# Fitting a nanobody to a helical face of HPr

How does a protein grip a surface that is part grease and part charge? The site here, on the phosphocarrier protein HPr from Bacillaceae, was built from helices and nearby loops, with hydrophobic side chains among acidic and basic ones. A binder had to cover the former without leaving the latter short of water or partners.

The target sequence: MIKKQFIVNKETGFARPAILLVSLAHPFASDIFLECRGKRINLKHSPKSIMDIMDLEIKPGTEIYLKAIGADEVQAIEMIKDSLIKNDYVQ

The starting nanobody: QVQLQESGGGLVQAGGSLRLSCVASGRLSSNYITVWFRQAPGKERKFVAAIEDESTYYAESVKGRFTISRDNAKNTVHLQMNSLKPEDTAVYYCHSVDTVLFEFYWGKGTQVTVSS

The two are predicted to dock like this:
């Protein structure tokens, strides 16, 4: 199990980061969760996952966590982390 | 509309090599992520490798044997697979995420079979 903390950068809502997270989680065997404000969202429940993330109303400065459990958990967290940073969605 | 097509699969003996290609038939934006994953019959899919710009990522089981690369001029991502093992046998799929347009594309898969 690997868990990483991030601070959100974007001011225009979280739709693009949510879509990116759900898309990147798909190829991995691991269960991958977004955690925010004590709520945990499974990123592999595709259409529902995006709606659930948007309902969190994540704003710049919000603290979020990514958690992965499974055989490829290290690769999952590393790739998703790098992509979030590269796209300036997190600090 | 972008479509992805995998090619380069086939039958090969253990220790051999194959080079897979994932070709996009439409216009992709200047930044997109391509992921290779594989699925054997009755098994869950497994991550193989990914590329975003110059950053590359590999499953532990393929590090040192597989190399992912991108040819932007041809909208093609390659997976060079060396030192193949029977456990590498699977259908290999590419998946691309266009991070400018937020569009997602899937290939139909290419079979790789590695015999002992």
């Amino acid at each position: 199990m690997i868990k990483k903390q991030f601070i959100v950068n974007k001011e225009t809502g979280f739709a693009r980061p949510a879509i990116l997270l759900v898309s990147l989680a798909h190829p991995f065997a691991s269960d991958i969760f977004l955690e925010c404000r004590g709520k945990r969202i499974n990123l592999k429940h595709s259409p529902k996952s995006i709606m659930d993330i948007m309902d969190l109303e994540i704003k710049p400065g919000t603290e979020i966590y990514l958690k992965a459990i499974g055989a490829d958990e290290v690769q999952a967290i590393e790739m998703i982390k790098d992509s979030l940073i590269k796209n300036d969605y997190v600090q | 509309q972008v479509q992805l097509q995998e090619s380069g699969g086939g039958l090969v003996q253990a220790g051999g090599s194959l080079r897979l290609s994932c070709v996009a038939s439409g216009r992709l934006s200047s930044n997109y992520i391509t992921v290779w994953f594989r699925q054997a019959p009755g098994k869950e899919r497994k991550f193989v490798a990914a590329i975003e710009d110059e950053s590359t990522y590999y499953a532990e089981s393929v590090k040192g044997r597989f190399t992912i690369s991108r040819d932007n001029a041809k909208n093609t991502v390659h997976l060079q697979m060396n030192s193949l093992k029977p456990e590498d046998t699977a259908v290999y799929y590419c998946h691309s995420v266009d991070t400018v347009l937020f569009e997602f594309y899937w290939g139909k898969g290419t079979q790789v079979t590695v015999s002992s």

All the structures and binding effects that follow were computed, and none was measured. Numbering runs sequentially along each chain, with no antibody scheme. Mutated residues belong to the binder and their contact partners to HPr. Each trial was made on, and compared with, the best design so far, which we will call the working design.

## 1. Position 103

We began with arginine in place of Glu103, a CDR3 residue with no steady hold on HPr. Predicted affinity showed no real departure from the starting design. Arginine found no lasting partner either, which probably explains why reversing the charge mattered so little.

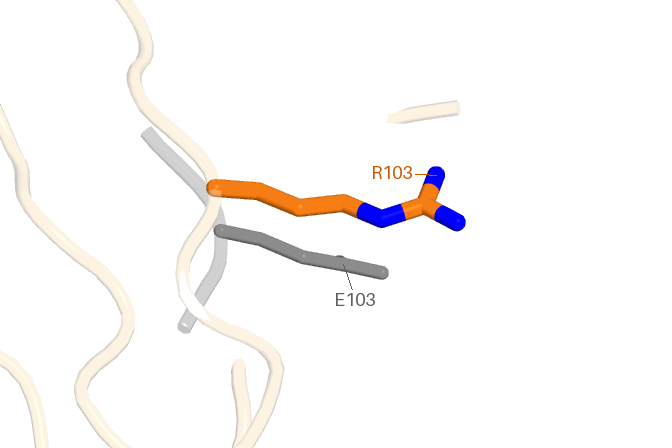
Arginine in place of Glu103, with the old side chain gray and the new one orange; target residues, blue in these close-ups, are too distant to appear. Each close-up shows one of several predicted models, with close polar atoms joined by dashes; only those that persist from model to model count as bonds in the text.

## 2. Position 104

Next came alanine in place of Phe104, whose CDR3 ring rested against HPr's Ser23. When we introduced it, what we saw was steady predicted binding, and the working design stayed. Alanine only grazed Ser23, while contacts shifted elsewhere around HPr's Met79 and Lys86. The ring apparently contributed little in this setting.

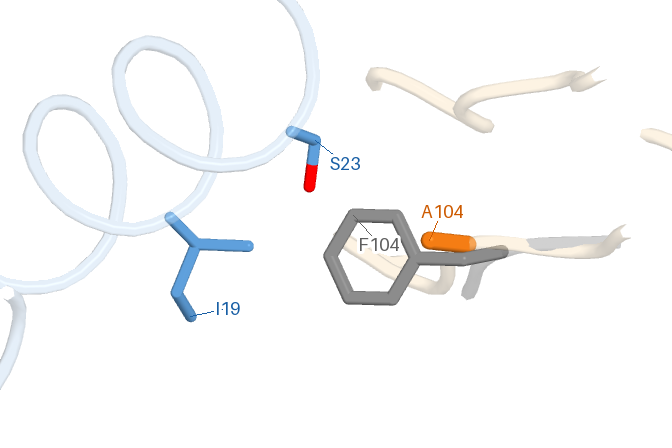
Alanine in place of Phe104, beside target Ile19 and Ser23.

## 3. Position 58

This trial put phenylalanine in place of Tyr58, a CDR2 residue that just brushed Gln75. As modeled, it appeared to leave binding unaffected, and it was not kept. The faint contact persisted, suggesting that the hydroxyl had been doing little.

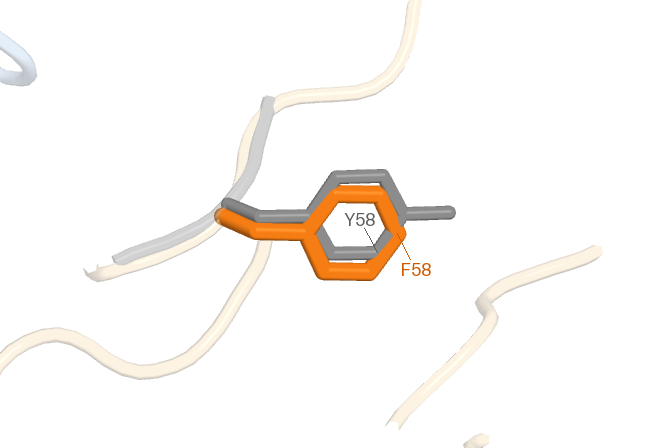
Phenylalanine in place of Tyr58, with no target residue near enough to draw.

## 4. Position 57

Then came asparagine in place of Tyr57. This CDR2 tyrosine lay against Glu78, Met79 and Asp82, and hydrogen-bonded to Asp82. The thing to know about this mutation is that it weakened the predicted interaction, so tyrosine stayed. The complex had no reliable pose from which to read contacts, but a short amide plausibly lacked the ring's surface and reach.

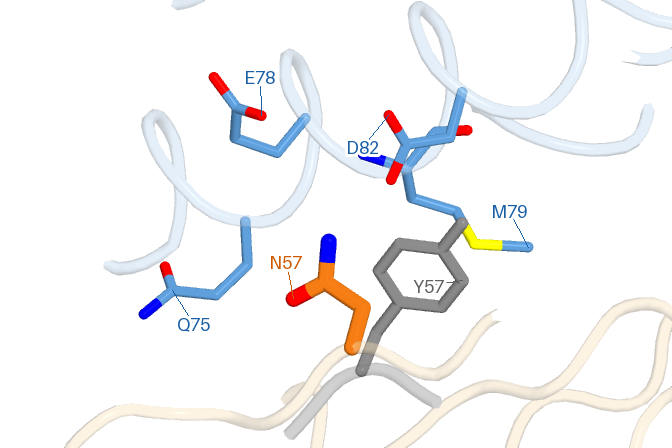
Asparagine in place of Tyr57, with target Gln75, Glu78, Met79 and Asp82.

## 5. Positions 52 and 57

Here we had leucine in place of Tyr57 and asparagine in place of Glu52. That CDR2 glutamate hydrogen-bonded to Ser83 and Asn87 and leaned on Lys86. Our model suggested that the pair hindered recognition of HPr, and both were dropped. The binder's placement was uncertain. Leucine could not have supplied tyrosine's hydrogen bond, though either mutation might have been responsible.

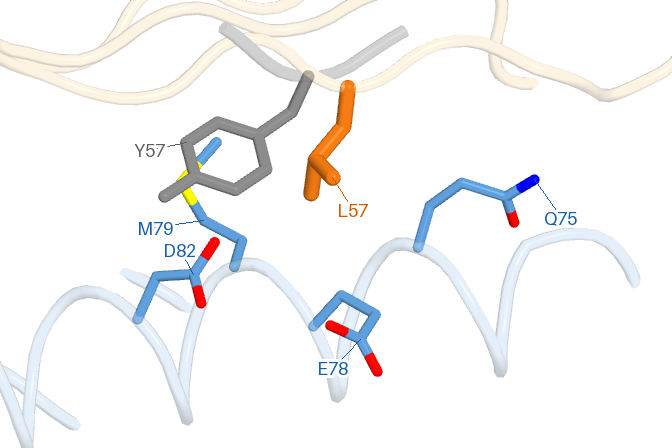
Leucine in place of Tyr57, with target Gln75, Glu78, Met79 and Asp82.

## 6. Position 57

What about methionine in place of Tyr57, facing that same stretch from Glu78 to Asp82? Once it was made, the predicted interaction was undermined, and tyrosine remained. Again no dependable pose emerged. A long, flexible hydrophobe was seemingly no substitute for a flat ring with a polar tip.

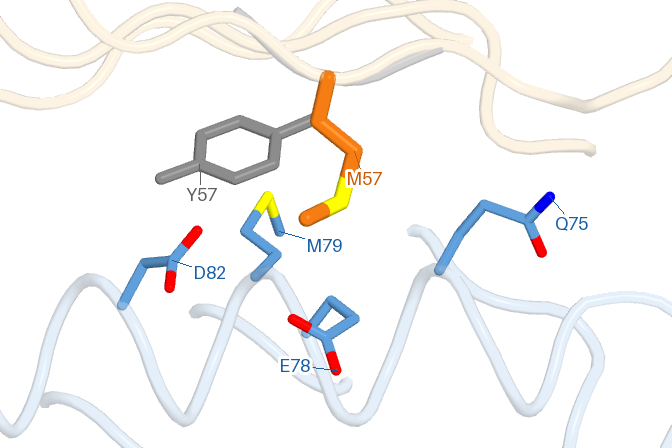
Methionine in place of Tyr57, with target Gln75, Glu78, Met79 and Asp82.

## 7. Positions 57 and 104

This trial combined glutamine in place of Tyr57, the partner of Asp82, with serine in place of Phe104, which touched Ser23. Predicted affinity declined, and neither was kept. The binding geometry was unresolved. Since position 104 had tolerated alanine and every replacement of Tyr57 had fared worse, the missing tyrosine was the likelier cause.

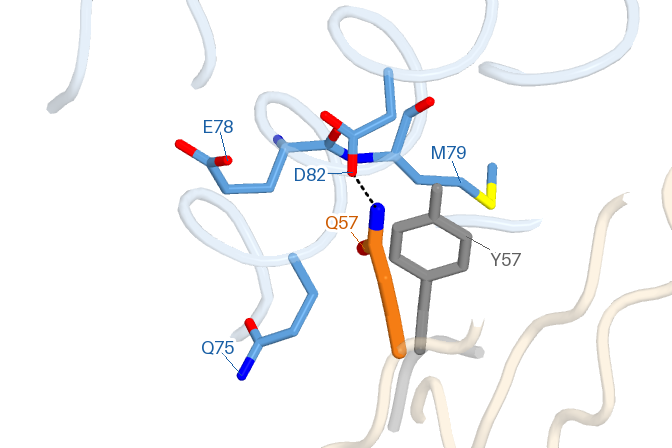
Glutamine in place of Tyr57, with target Gln75, Glu78, Met79 and Asp82.

## 8. Position 104

Next was leucine in place of Phe104, the ring against Ser23. When we introduced it, we saw far tighter predicted binding, and this became the working design.

Leucine packed against Ile19, an aliphatic partner for an aliphatic side chain. Elsewhere, the binder's Phe47 formed a backbone-to-backbone hydrogen bond with Pro27, its His95 bonded to Ser23, and its Phe102 reached Tyr89, although its Ala50 and Val97 lost some packing. The gain may have reflected this wider reseating as much as the leucine contact.

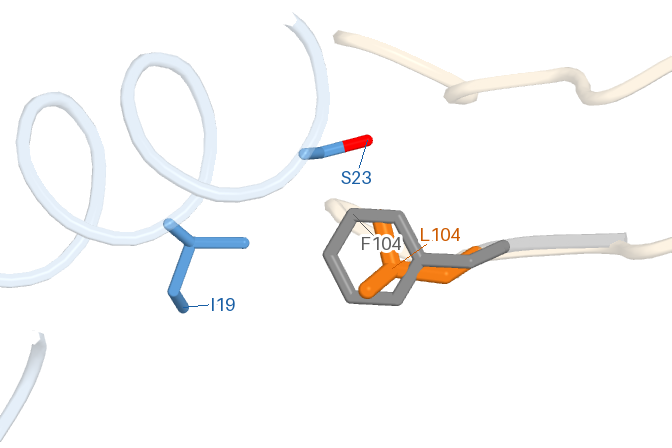
Leucine in place of Phe104, beside target Ile19 and Ser23.

## 9. Position 55

We then had lysine in place of Ser55, a CDR2 residue hydrogen-bonded to Lys86. In the model it appeared to enhance binding, and it joined Leu104 in the working design. Lysine formed a salt bridge with Asp82, while the binder's Phe102 let go of Tyr89. A long, positive side chain probably suited this acidic patch better than a short hydroxyl.

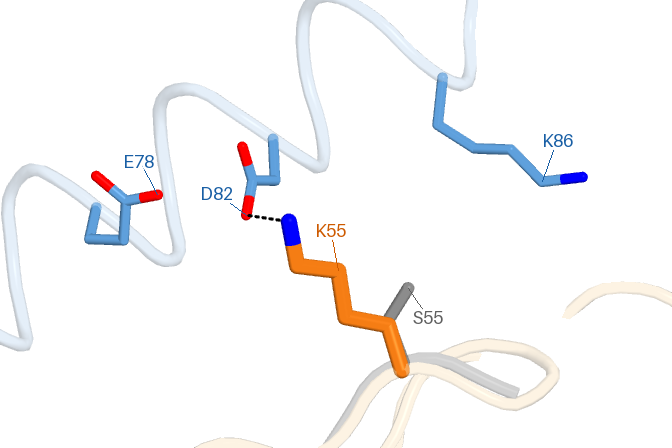
Lysine in place of Ser55, with target Glu78, Asp82 and Lys86.

## 10. Positions 97 and 99

Two CDR3 mutations came together: glutamine in place of Val97 and leucine in place of Thr99. Valine skimmed Leu20, Ser23 and Leu24, while threonine packed against Asn87 and hydrogen-bonded to it. The pair greatly weakened the predicted interaction and was discarded. No trustworthy pose was found. Putting a polar group near leucines and removing a hydroxyl near asparagine could each have been costly.

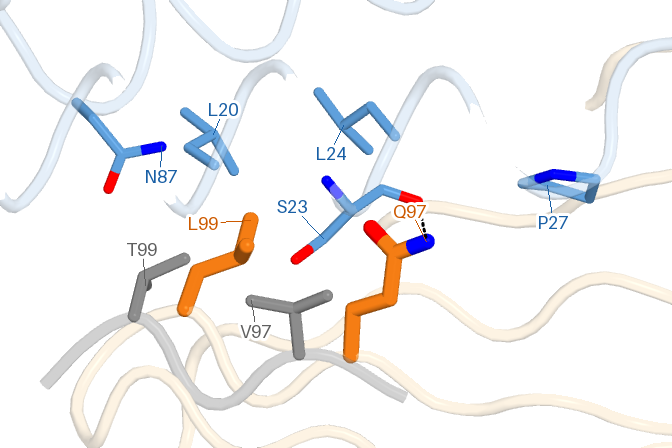
Glutamine in place of Val97 and leucine in place of Thr99, with target Leu20, Ser23, Leu24, Pro27 and Asn87.

## 11. Position 53

Now consider threonine in place of Asp53, which formed a salt bridge from CDR2 to Lys86. Our model suggested that this hindered recognition, so aspartate stayed. Threonine still hydrogen-bonded to Lys86, but a neutral hydroxyl presumably could not replace the attraction between opposite charges.

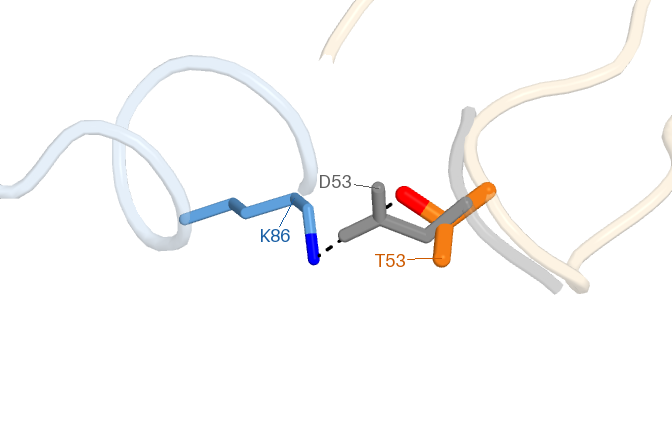
Threonine in place of Asp53, beside target Lys86.

## 12. Positions 58 and 104

This trial paired phenylalanine in place of Tyr58, which grazed Gln75, with lysine in place of Leu104, which packed on Ile19. Once both were made, the predicted interaction was severely undermined, and neither was retained.

Lysine lay against Ser23 instead of Ile19. The binder's Phe47 lost its backbone bond to Pro27, and its Thr99 lost Asn87. Because the mutation at 58 had been neutral earlier, suspicion fell on the charge placed beside hydrophobic Ile19.

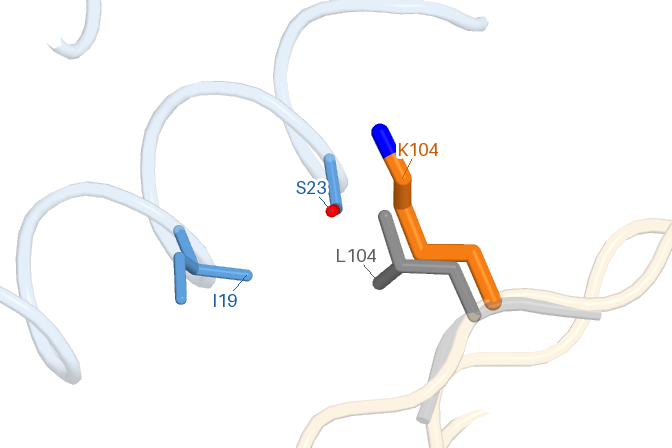
Lysine in place of Leu104, beside target Ile19 and Ser23.

## 13. Positions 99 and 104

Next came valine in place of Thr99, the partner of Asn87, and arginine in place of Leu104, the partner of Ile19. Predicted affinity fell, and the working design stood. Valine kept threonine's shape but, lacking the hydroxyl, hardly touched Asn87. Arginine settled on Ser23, as lysine had. Either lost contact could have accounted for the decline.

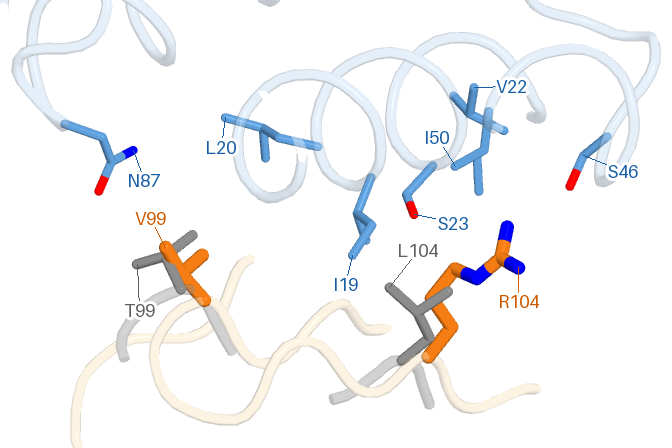
Valine in place of Thr99 and arginine in place of Leu104, with target residues including Ile19, Leu20, Ser23 and Asn87.

## 14. Positions 52 and 104

Here we had glutamine in place of Glu52 and phenylalanine in place of Leu104. Glutamate hydrogen-bonded to Ser83 and packed against it and Lys86, while leucine touched Ile19. When we introduced the pair, we saw tighter predicted binding, and both entered the working design.

Glutamine held Ser83 but released Lys86. The restored ring now spanned Ile19, Leu20 and Ser23, more than it had covered originally. The binder's Phe47 also reached Asp72, its Thr99 reached Leu20, and its Tyr58 made a backbone hydrogen bond to Gln75. Broader packing or less negative charge near Asp82 may have helped, but the trial could not separate them.

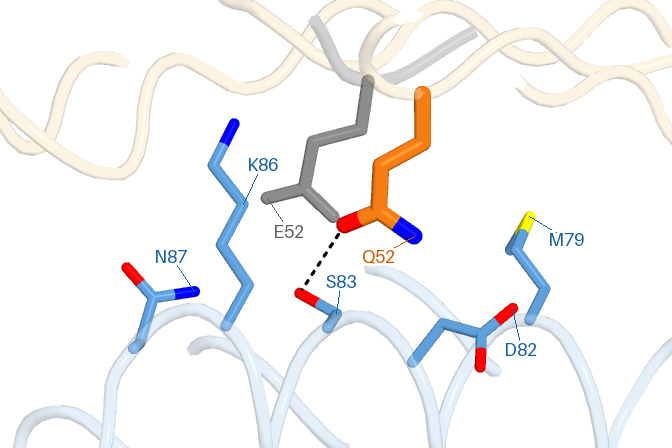
Glutamine in place of Glu52, with target Met79, Asp82, Ser83, Lys86 and Asn87.

## 15. Position 102

Then came lysine in place of Phe102, a CDR3 ring packed against Arg16 and Ile19. As modeled, it appeared to impair binding sharply, so phenylalanine stayed. Lysine lost Ile19 and brought its positive charge close to Arg16, and the binder's Phe47 lost its backbone bond to Pro27. Repulsion probably added to the cost of removing the ring.

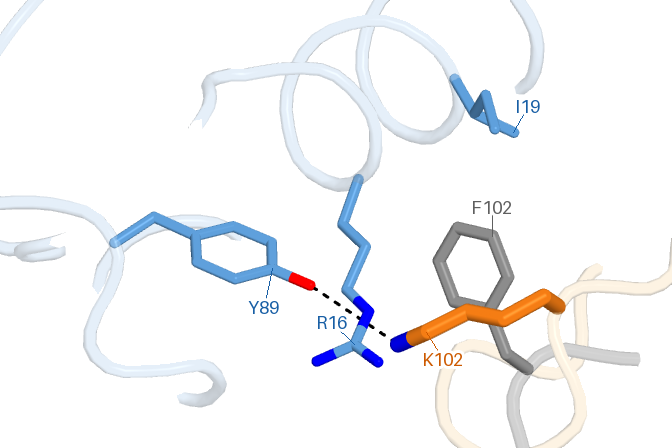
Lysine in place of Phe102, with target Arg16, Ile19 and Tyr89.

## 16. Positions 32 and 102

This trial put valine in place of Tyr32, a CDR1 residue without stable target contacts, and leucine in place of Phe102, which covered Arg16 and Ile19. The pair greatly weakened the predicted interaction and was set aside.

Valine found no partner and leucine still touched both residues, so local contacts did not explain the loss. Farther away, the binder's Phe37 and Phe47 lost contacts with Pro27, and its His95 lost the bond to Ser23. Arg16 may have preferred an aromatic face, or Tyr32 may have supported the binder's loops.

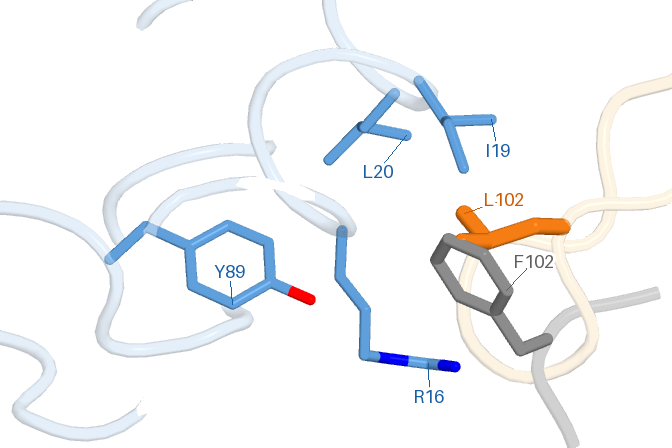
Leucine in place of Phe102, with target Arg16, Ile19, Leu20 and Tyr89.

## What the predictions favored

The best design came from trial 14, with a confidently modeled interface and far better predicted binding than the start. It differed only by Gln52 and Lys55, since position 104 had returned to phenylalanine.

Its sequence: QVQLQESGGGLVQAGGSLRLSCVASGRLSSNYITVWFRQAPGKERKFVAAIQDEKTYYAESVKGRFTISRDNAKNTVHLQMNSLKPEDTAVYYCHSVDTVLFEFYWGKGTQVTVSS

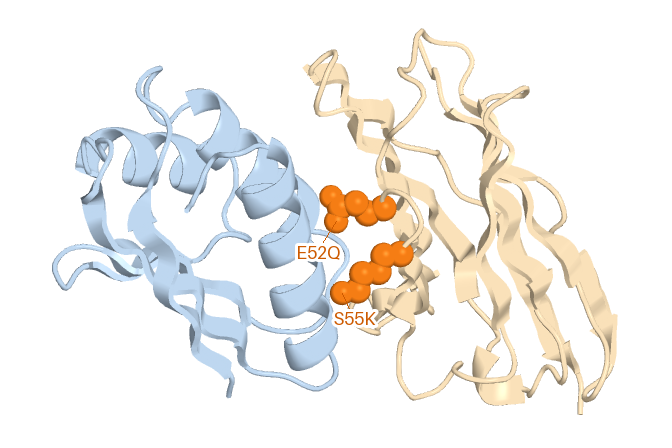
The final complex, with the target pale blue, the binder pale orange and side chains that differ from the start as orange spheres.

Around HPr's Arg16, Ile19 and Leu20, the predictions favored phenylalanine at binder position 102 and a bulky hydrophobe at 104, where the choice between leucine and phenylalanine seemed to depend on context. Along the helix from Glu78 to Asn87, they favored matched polar chemistry from the binder: Tyr57 packing on Met79 and bonding to Asp82, Lys55 bridging Glu78 and Asp82, Asp53 pairing with Lys86, Gln52 bonding to Ser83, and Thr99 to Asn87. The binder's framework residues Phe37, Arg45, Phe47 and Trp106 covered HPr's His26 to Phe28, though they were never varied.

Positions 58 and 103 looked tolerant of the mutations tried. What the predictions advised avoiding was replacing Tyr57, neutralizing Asp53, placing positive charge at 102 and, on the less direct evidence of paired mutations, placing it at 104 or removing the hydroxyl of Thr99.